# Interface edits in a minibinder against YbeY

The target was the endoribonuclease YbeY from Candidatus Moranbacteria, a member of a family involved in ribosomal RNA maturation. The binding site combined an exposed strand edge, an aromatic patch and a histidine cluster, bordered by many acidic side chains.

Target sequence: MQVIVEHIEETATPFSAAFLQDVAERTLSRVQGLFPEEARTCELSAIAVSEEKIRELNGEYRGKDAVTDILSFAEYADAEALKESAESQIVLGELFYCPSFILMAAQEDGISQEHEMAYIFSHGILHLLGYDHTDEMFALQDSVTEEVVRDSLEKKKTV

Starting 65-residue binder: QVLPNAREIPGERLFDELLAIIAAADLSEARRERLLRRTRRRLAAGESLYVYNDRDSPEFNAHRQ

Computed backbone of the complex, before any changes:
């Protein structure tokens, strides 16, 4: 199954389309069993937005007047709906993310921006698949995050 | 352990927002046309979306520790 991340920059972002594609591929490769046998492509939109914009979306759809890191708008109600869809071209939904908030959160936690982004982006993708906050969900996103961070460090060593 | 469920919303307003974002974004003509067509189809179908709430979740905040 081919994974397609449609990256839209409503605001400037330091996170490349290639980086987000890589995180999505690592996430979805761990959970291919959630997809119907007919599935050929899996697509999602990743939309970089300002603090003002994500605050507006958070207020509108979650009733919270606050900036946040990411908002997940899933096409499927749960994993069962996804599995039973019988679609060859899967559209998972949209992830709106706020680069400036993510950069600030990474700095506050003393981790790299790639670490923070891999953590929250994989988390958002798992929500689009119907995961809720379970030990399994956290183990999956921790595994993706560790792999991304490790491979980023190895690339720096081989140059 | 009972986990928060996604909140079901009508997709209509978000799809209208997406149409505006796609129209204004720096995209190739081919990508813009494809994304607009897909979004218009979803809007016309009257699809719902399911919104997840992370930062209010005690489980999410505890795990980040």
């Amino acid at each position: 199954m081919q994974v397609i991340v449609e990256h839209i920059e409503e605001t400037a972002t330091p996170f490349s389309a290639a980086f987000l594609q890589d995180v999505a591929e690592r996430t979805l490769s761990r959970v291919q069993g959630l997809f119907p046998e007919e599935a050929r492509t899996c697509e999602l939109s990743a939309i970089a937005v300002s603090e003002e914009k994500i605050r507006e979306l958070n207020g509108e759809y979650r009733g919270k007047d606050a900036v946040t890191d990411i908002l997940s708008f899933a096409e499927y109600a749960d994993a069962e709906a996804l599995k039973e869809s019988a679609e060859s071209q899967i559209v998972l939904g949209e992830l709106f993310y706020c680069p400036s908030f993510i950069l600030m959160a990474a700095q506050e936690d003393g981790i790299s921006q790639e670490h923070e982004m891999a953590y929250i982006f994989s988390h958002g993708i798992l929500h689009l698949l119907g995961y809720d906050h379970t030990d399994e969900m956290f183990a999956l996103q921790d595994s993706v995050t560790e792999e991304v961070v490790r491979d980023s460090l190895e690339k720096k060593k081989t140059v | 352990q009972v986990l928060p469920n996604a909140r079901e919303i009508p997709g209509e307003r978000l799809f209208d927002e997406l149409l505006a974002i796609i129209a204004a974004a720096d995209l190739s003509e081919a990508r813009r046309e494809r994304l607009l067509r897909r979004t218009r189809r979803r809007l016309a179908a009257g699809e719902s979306l399911y919104v997840y709430n992370d930062r209010d979740s005690p489980e999410f905040n505890a795990h980040r520790q």

All structures and binding effects were computed rather than measured, and may be mistaken. Each step edited the working design, the best binder up to that point. Residues belong to the binder unless identified as the target's.

## 1. F60Y

With F60Y, the binder ended up with better predicted binding. In helix 3, both rings lay against target Y119 and H123, so the local contacts did not explain the hydroxyl's benefit. Elsewhere, R38 and R42 gained contact with target V91. The edit was kept.

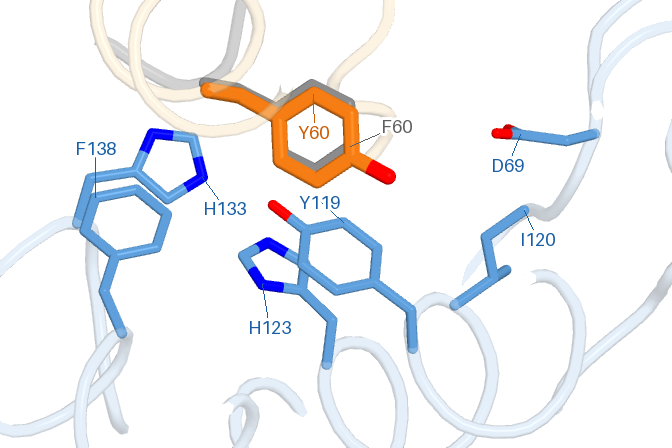
F60Y, with the old side chain gray, the new one orange and target residues, including Y119 and H123, blue. Dashes in these pictures mark polar contacts in a single prediction; the description keeps to bonds found in a majority of the models.

## 2. R7I

R7I appeared to boost modelled binding. In strand 1, arginine had hydrogen-bonded to the backbone of target Y61, whereas isoleucine rested against target R62, which also gained a hydrogen bond from binder N53. Removing a positive charge beside that target arginine may have helped. The edit was carried forward.

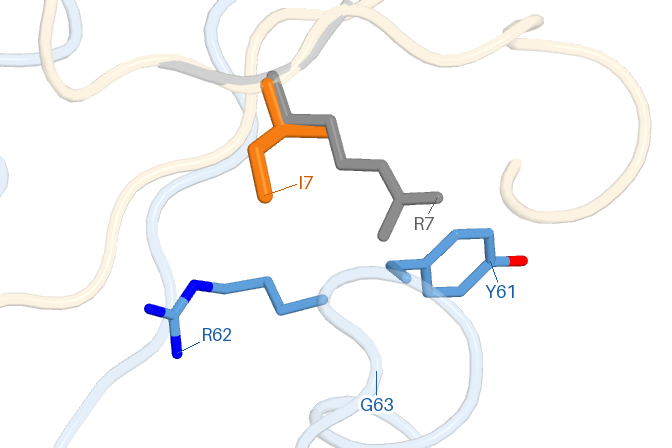
R7I beside target Y61 and R62.

## 3. R31Q

The R31Q variant's affinity was estimated to be close to that of the working design. The helix 2 arginine had formed a salt bridge with target E6 and a hydrogen bond to the backbone of target H7. Glutamine hydrogen-bonded to the same glutamate, which apparently sufficed. The edit was not kept.

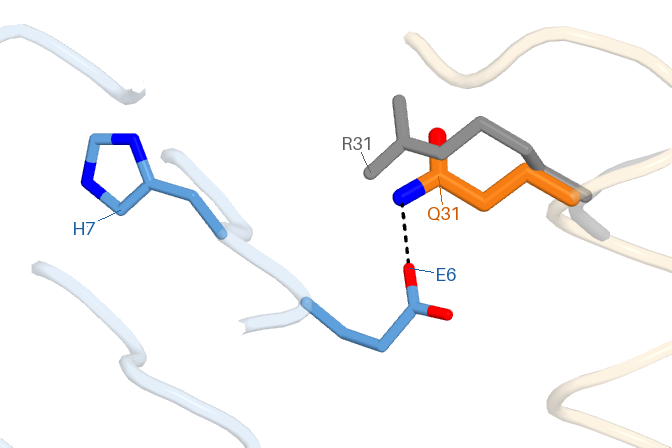
R31Q beside target E6 and H7.

## 4. E47K

Under E47K, predicted affinity barely moved. This loop edit replaced a like-charge pairing with target E75 by a salt bridge. Such pairs often contribute little when surrounded by water, a possible explanation here. E47 stayed.

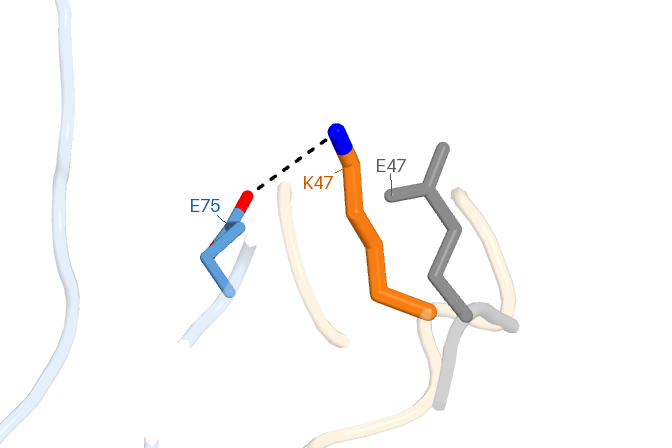
E47K beside target E75.

## 5. R55L

Carrying R55L, the binder formed a weaker computed interaction than the working design. The loop arginine had paired with target D69 and lain against target F101. Leucine lost both contacts and met target T68 instead, suggesting that charge, reach or both mattered. The edit was dropped.

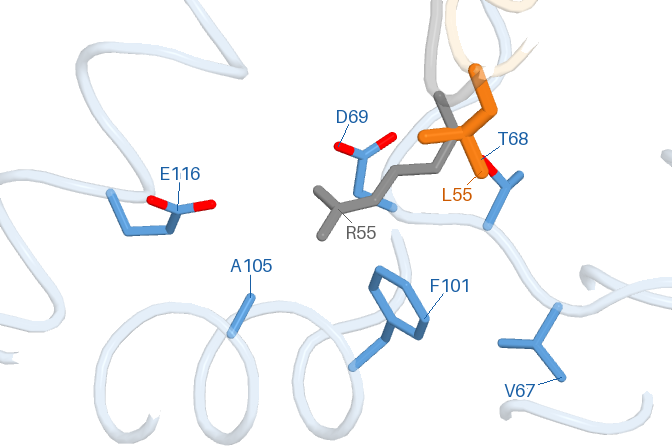
R55L near target T68, D69 and F101.

## 6. I7R/R31Q/E59A/Y60F

With I7R/R31Q/E59A/Y60F in place, the binder was predicted to underperform the working design by a wide margin. R7 returned to the backbone of target Y61, and Q31 only grazed target E6. In helix 3, A59 lost the glutamate's contact with target H133, which F60 now touched. Reversing two earlier gains probably contributed, but no edit's share was isolated. The set was discarded.

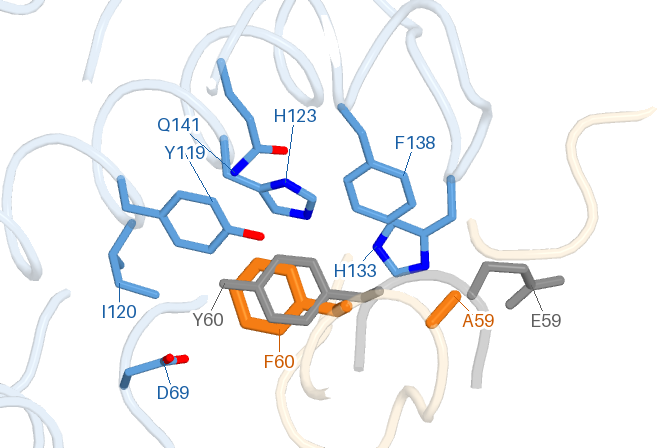
Y60F and E59A near target Y119, H123, H133 and F138.

## 7. I21Q

As for I21Q, the binder ended up with worse predicted binding. In helix 1, isoleucine had lightly touched target I8, E10, I47 and F96. Glutamine hydrogen-bonded to target E10, but its amide probably suited this largely nonpolar patch less well. I21 was retained.

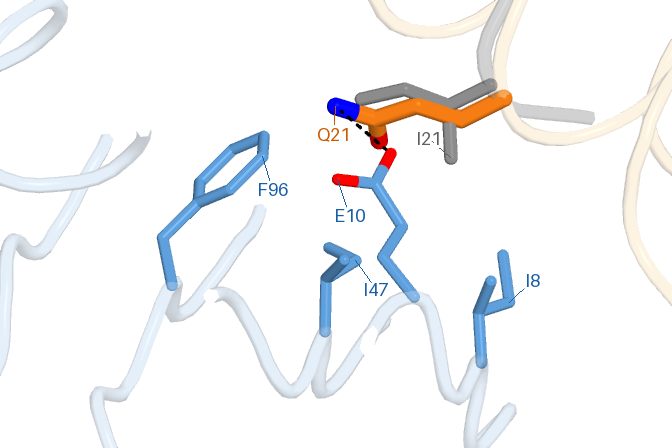
I21Q among target I8, E10, I47 and F96.

## 8. R13Y/V51D/Y52L/R64F

R13Y/V51D/Y52L/R64F appeared to compromise modelled binding severely. In strand 2, D51 lost valine's packing against target R62 and F73, while L52 lost the backbone pairing with target S72 and the contact with target H127. Y13 spread across target L57, E60 and Y61 but gave up a salt bridge, and F64 forfeited those to target D109 and E116. Disrupted strand pairing was a plausible cause, though inseparable from the lost charge pairs. None of the edits was kept.

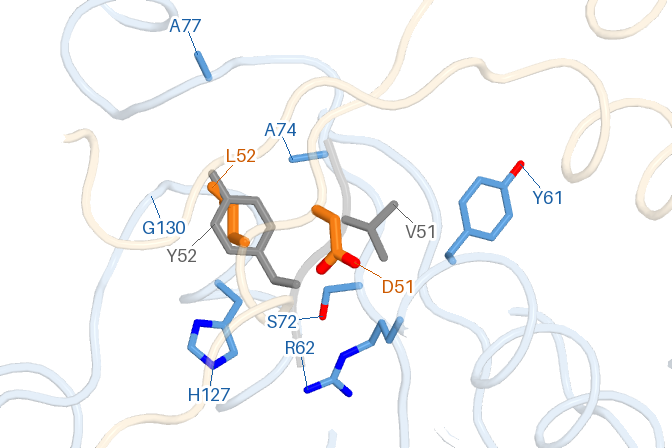
Y52L and V51D near target R62, S72, H127 and G130, with the old binder laid onto the new pose.

## 9. R38G

The R38G variant's affinity was estimated to be near that of the working design. Glycine removed a salt bridge to target E43, a hydrogen bond to target S45 and packing against target V91. These helix 2 contacts seemed dispensable, perhaps because neighbouring arginines still engaged the acidic surface. The edit was not adopted.

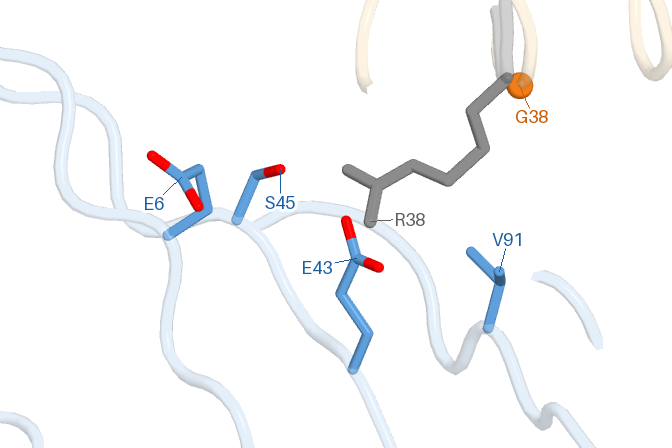
R38G near target E43, S45 and V91.

## 10. R13Q

Under R13Q, computed affinity held about level. In helix 1, glutamine replaced the salt bridge to target E60 with a hydrogen bond and added contact with target Y61, so a positive charge seemed unnecessary here. R13 stayed.

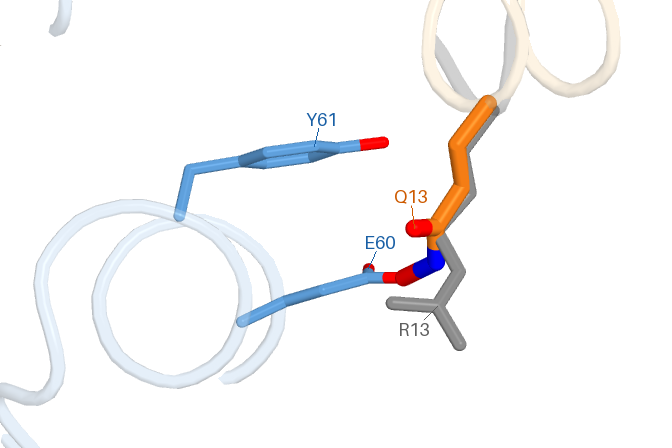
R13Q beside target E60 and Y61.

## 11. L18F

Carrying L18F, the binder formed a predicted interaction that roughly matched the working design's. Leucine in helix 1 had touched target E94, and the larger ring also reached target I8, S45 and I47. The patch accommodated the bulk without evident benefit, and L18 remained.

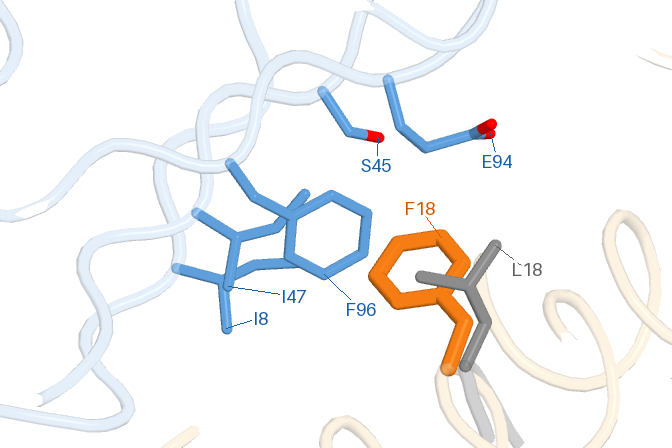
L18F among target I8, S45, I47 and E94.

## 12. I7W

With I7W in place, the binder was predicted to fall far short of the working design. Tryptophan still lay against target R62, but N53 lost its hydrogen bond to the backbone of target I70, and H63 its packing against target D142. The bulky ring may have shifted the binder, although these changes hardly explained so large a loss. I7 was retained.

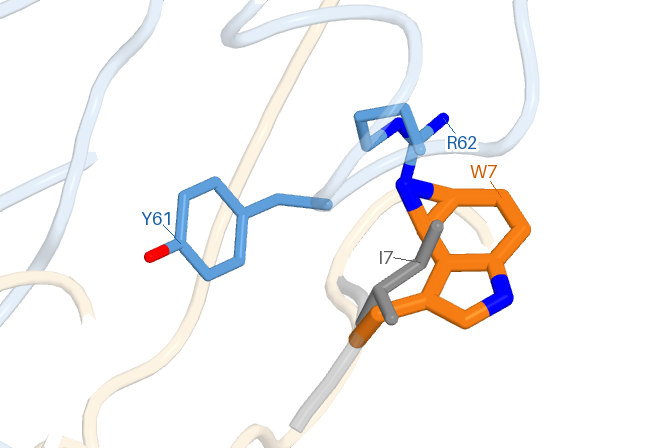
I7W beside target Y61 and R62.

## 13. R55K

With R55K, the binder ended up with worse computed binding. Lysine preserved the salt bridge to target D69 but, like leucine, lost contact with target F101. Charge alone therefore seemed insufficient, and arginine's longer side chain and flat guanidinium group probably served both partners. The edit was dropped.

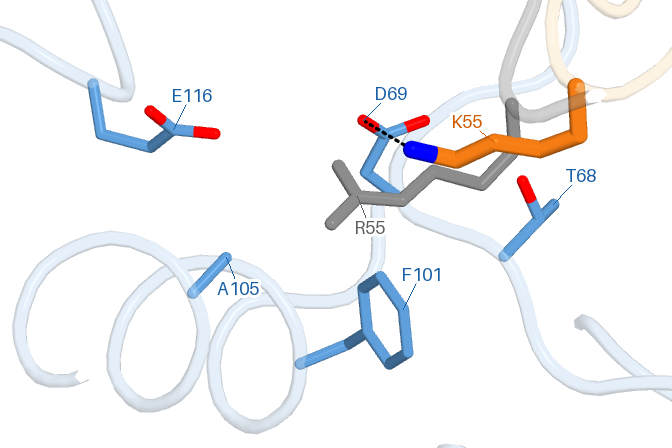
R55K near target D69, F101 and E116.

## 14. N53Y

N53Y appeared neutral for predicted binding. The loop asparagine had hydrogen-bonded to target R62, T68 and the I70 backbone. Tyrosine exchanged those bonds for broader packing that extended to target N58 and K64, possibly an even trade. N53 stayed.

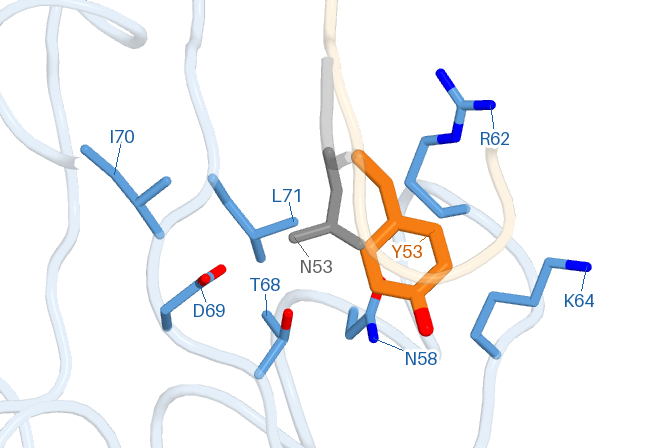
N53Y among target N58, R62, K64, T68 and L71.

## 15. Q1R/L14Y/R38Q/D54P

The Q1R/L14Y/R38Q/D54P variant's affinity was estimated to be higher than that of the working design. In helix 1, Y14 preserved leucine's packing against target Y61, F73 and F96 and added a hydrogen bond to target E94. In the loop after strand 2, P54 gave up aspartate's hydrogen bonds to target H123, H127 and H133 and settled against target I70 and H123. Q38 held target E43 through a hydrogen bond in place of a salt bridge, while position 1 still only brushed target A77.

Tyrosine may have suited an aromatic patch with an acidic rim, and proline may have stiffened the loop, but neither was tested alone. All four edits were carried forward.

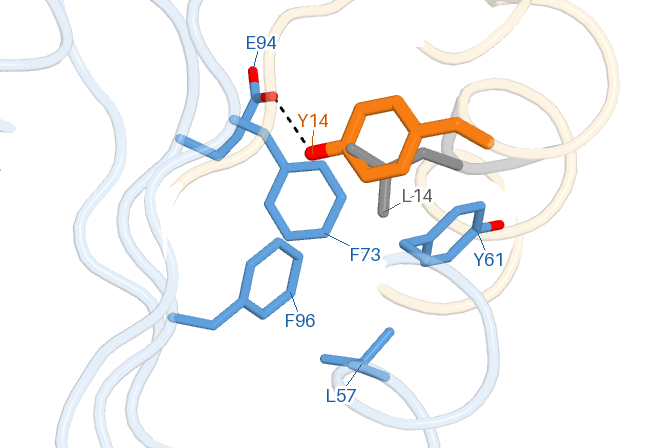
L14Y among target Y61, F73, E94 and F96.

## 16. A6L

Under A6L, predicted affinity moved sharply downward. The loop alanine had grazed target R62, whereas leucine found no stable partner. Neighbouring N5 lost its backbone hydrogen bonds to target R62 and D132, and L3 left target D78, suggesting that the larger side chain displaced the N-terminal loop. The edit was discarded.

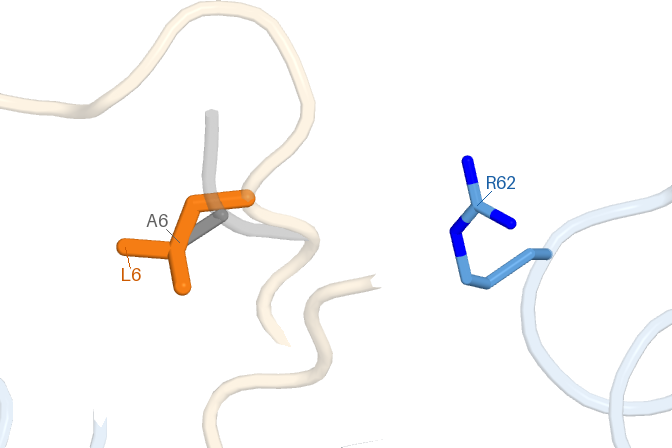
A6L near target R62.

## 17. L3M

Carrying L3M, the binder formed a modelled interaction about as strong as the working design's. In the N-terminal loop, methionine kept contact with target D132 but lost target D78 and G130, which apparently mattered little. The edit was not kept.

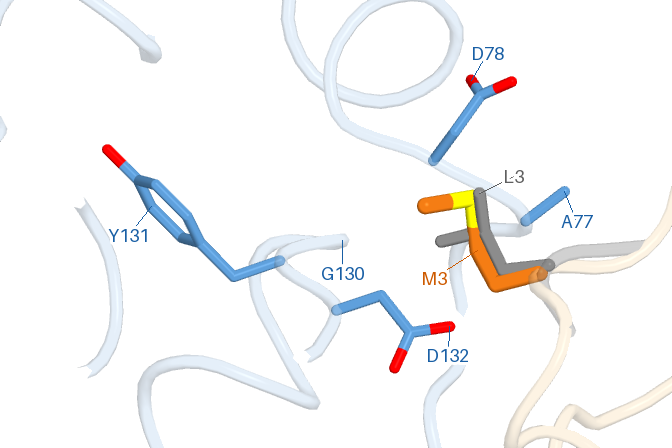
L3M near target D78, G130 and D132.

## The resulting design

The best design came from step 15 and carried Q1R/R7I/L14Y/R38Q/D54P/F60Y. It was predicted to bind far better than the starting binder, with a confidently modelled interface.

Final sequence: RVLPNAIEIPGERYFDELLAIIAAADLSEARRERLLRQTRRRLAAGESLYVYNPRDSPEYNAHRQ

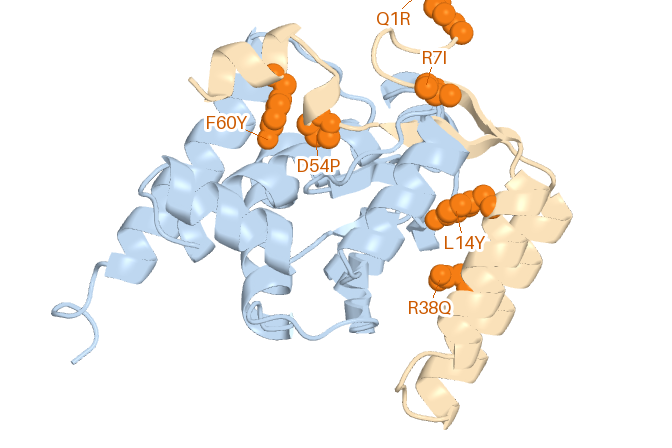
The final complex, with the target pale blue, the binder pale orange and side chains that differ from the start as orange spheres.

## What the predictions favored

The favored interface paired the backbones of Y50 and Y52 with target A74 and S72, while I9, Y14 and V51 covered the aromatic patch around target Y61 and F73. Single edits supported isoleucine at position 7, tyrosine at 60, arginine at 55, a small side chain at 6 and a nonpolar one at 21. Y14 and P54 were favored only as part of a group.

The predictions disfavored added bulk at 6, tryptophan or arginine at 7, glutamine at 21, and leucine or lysine at 55. They also penalized the combination that disturbed strand 2 and removed the salt bridges of R13 and R64. Despite the target's acidic surface, individual salt bridges from positions 13, 31, 38 and 47 made little difference, so side-chain fit appeared to be a better guide than charge pairing alone.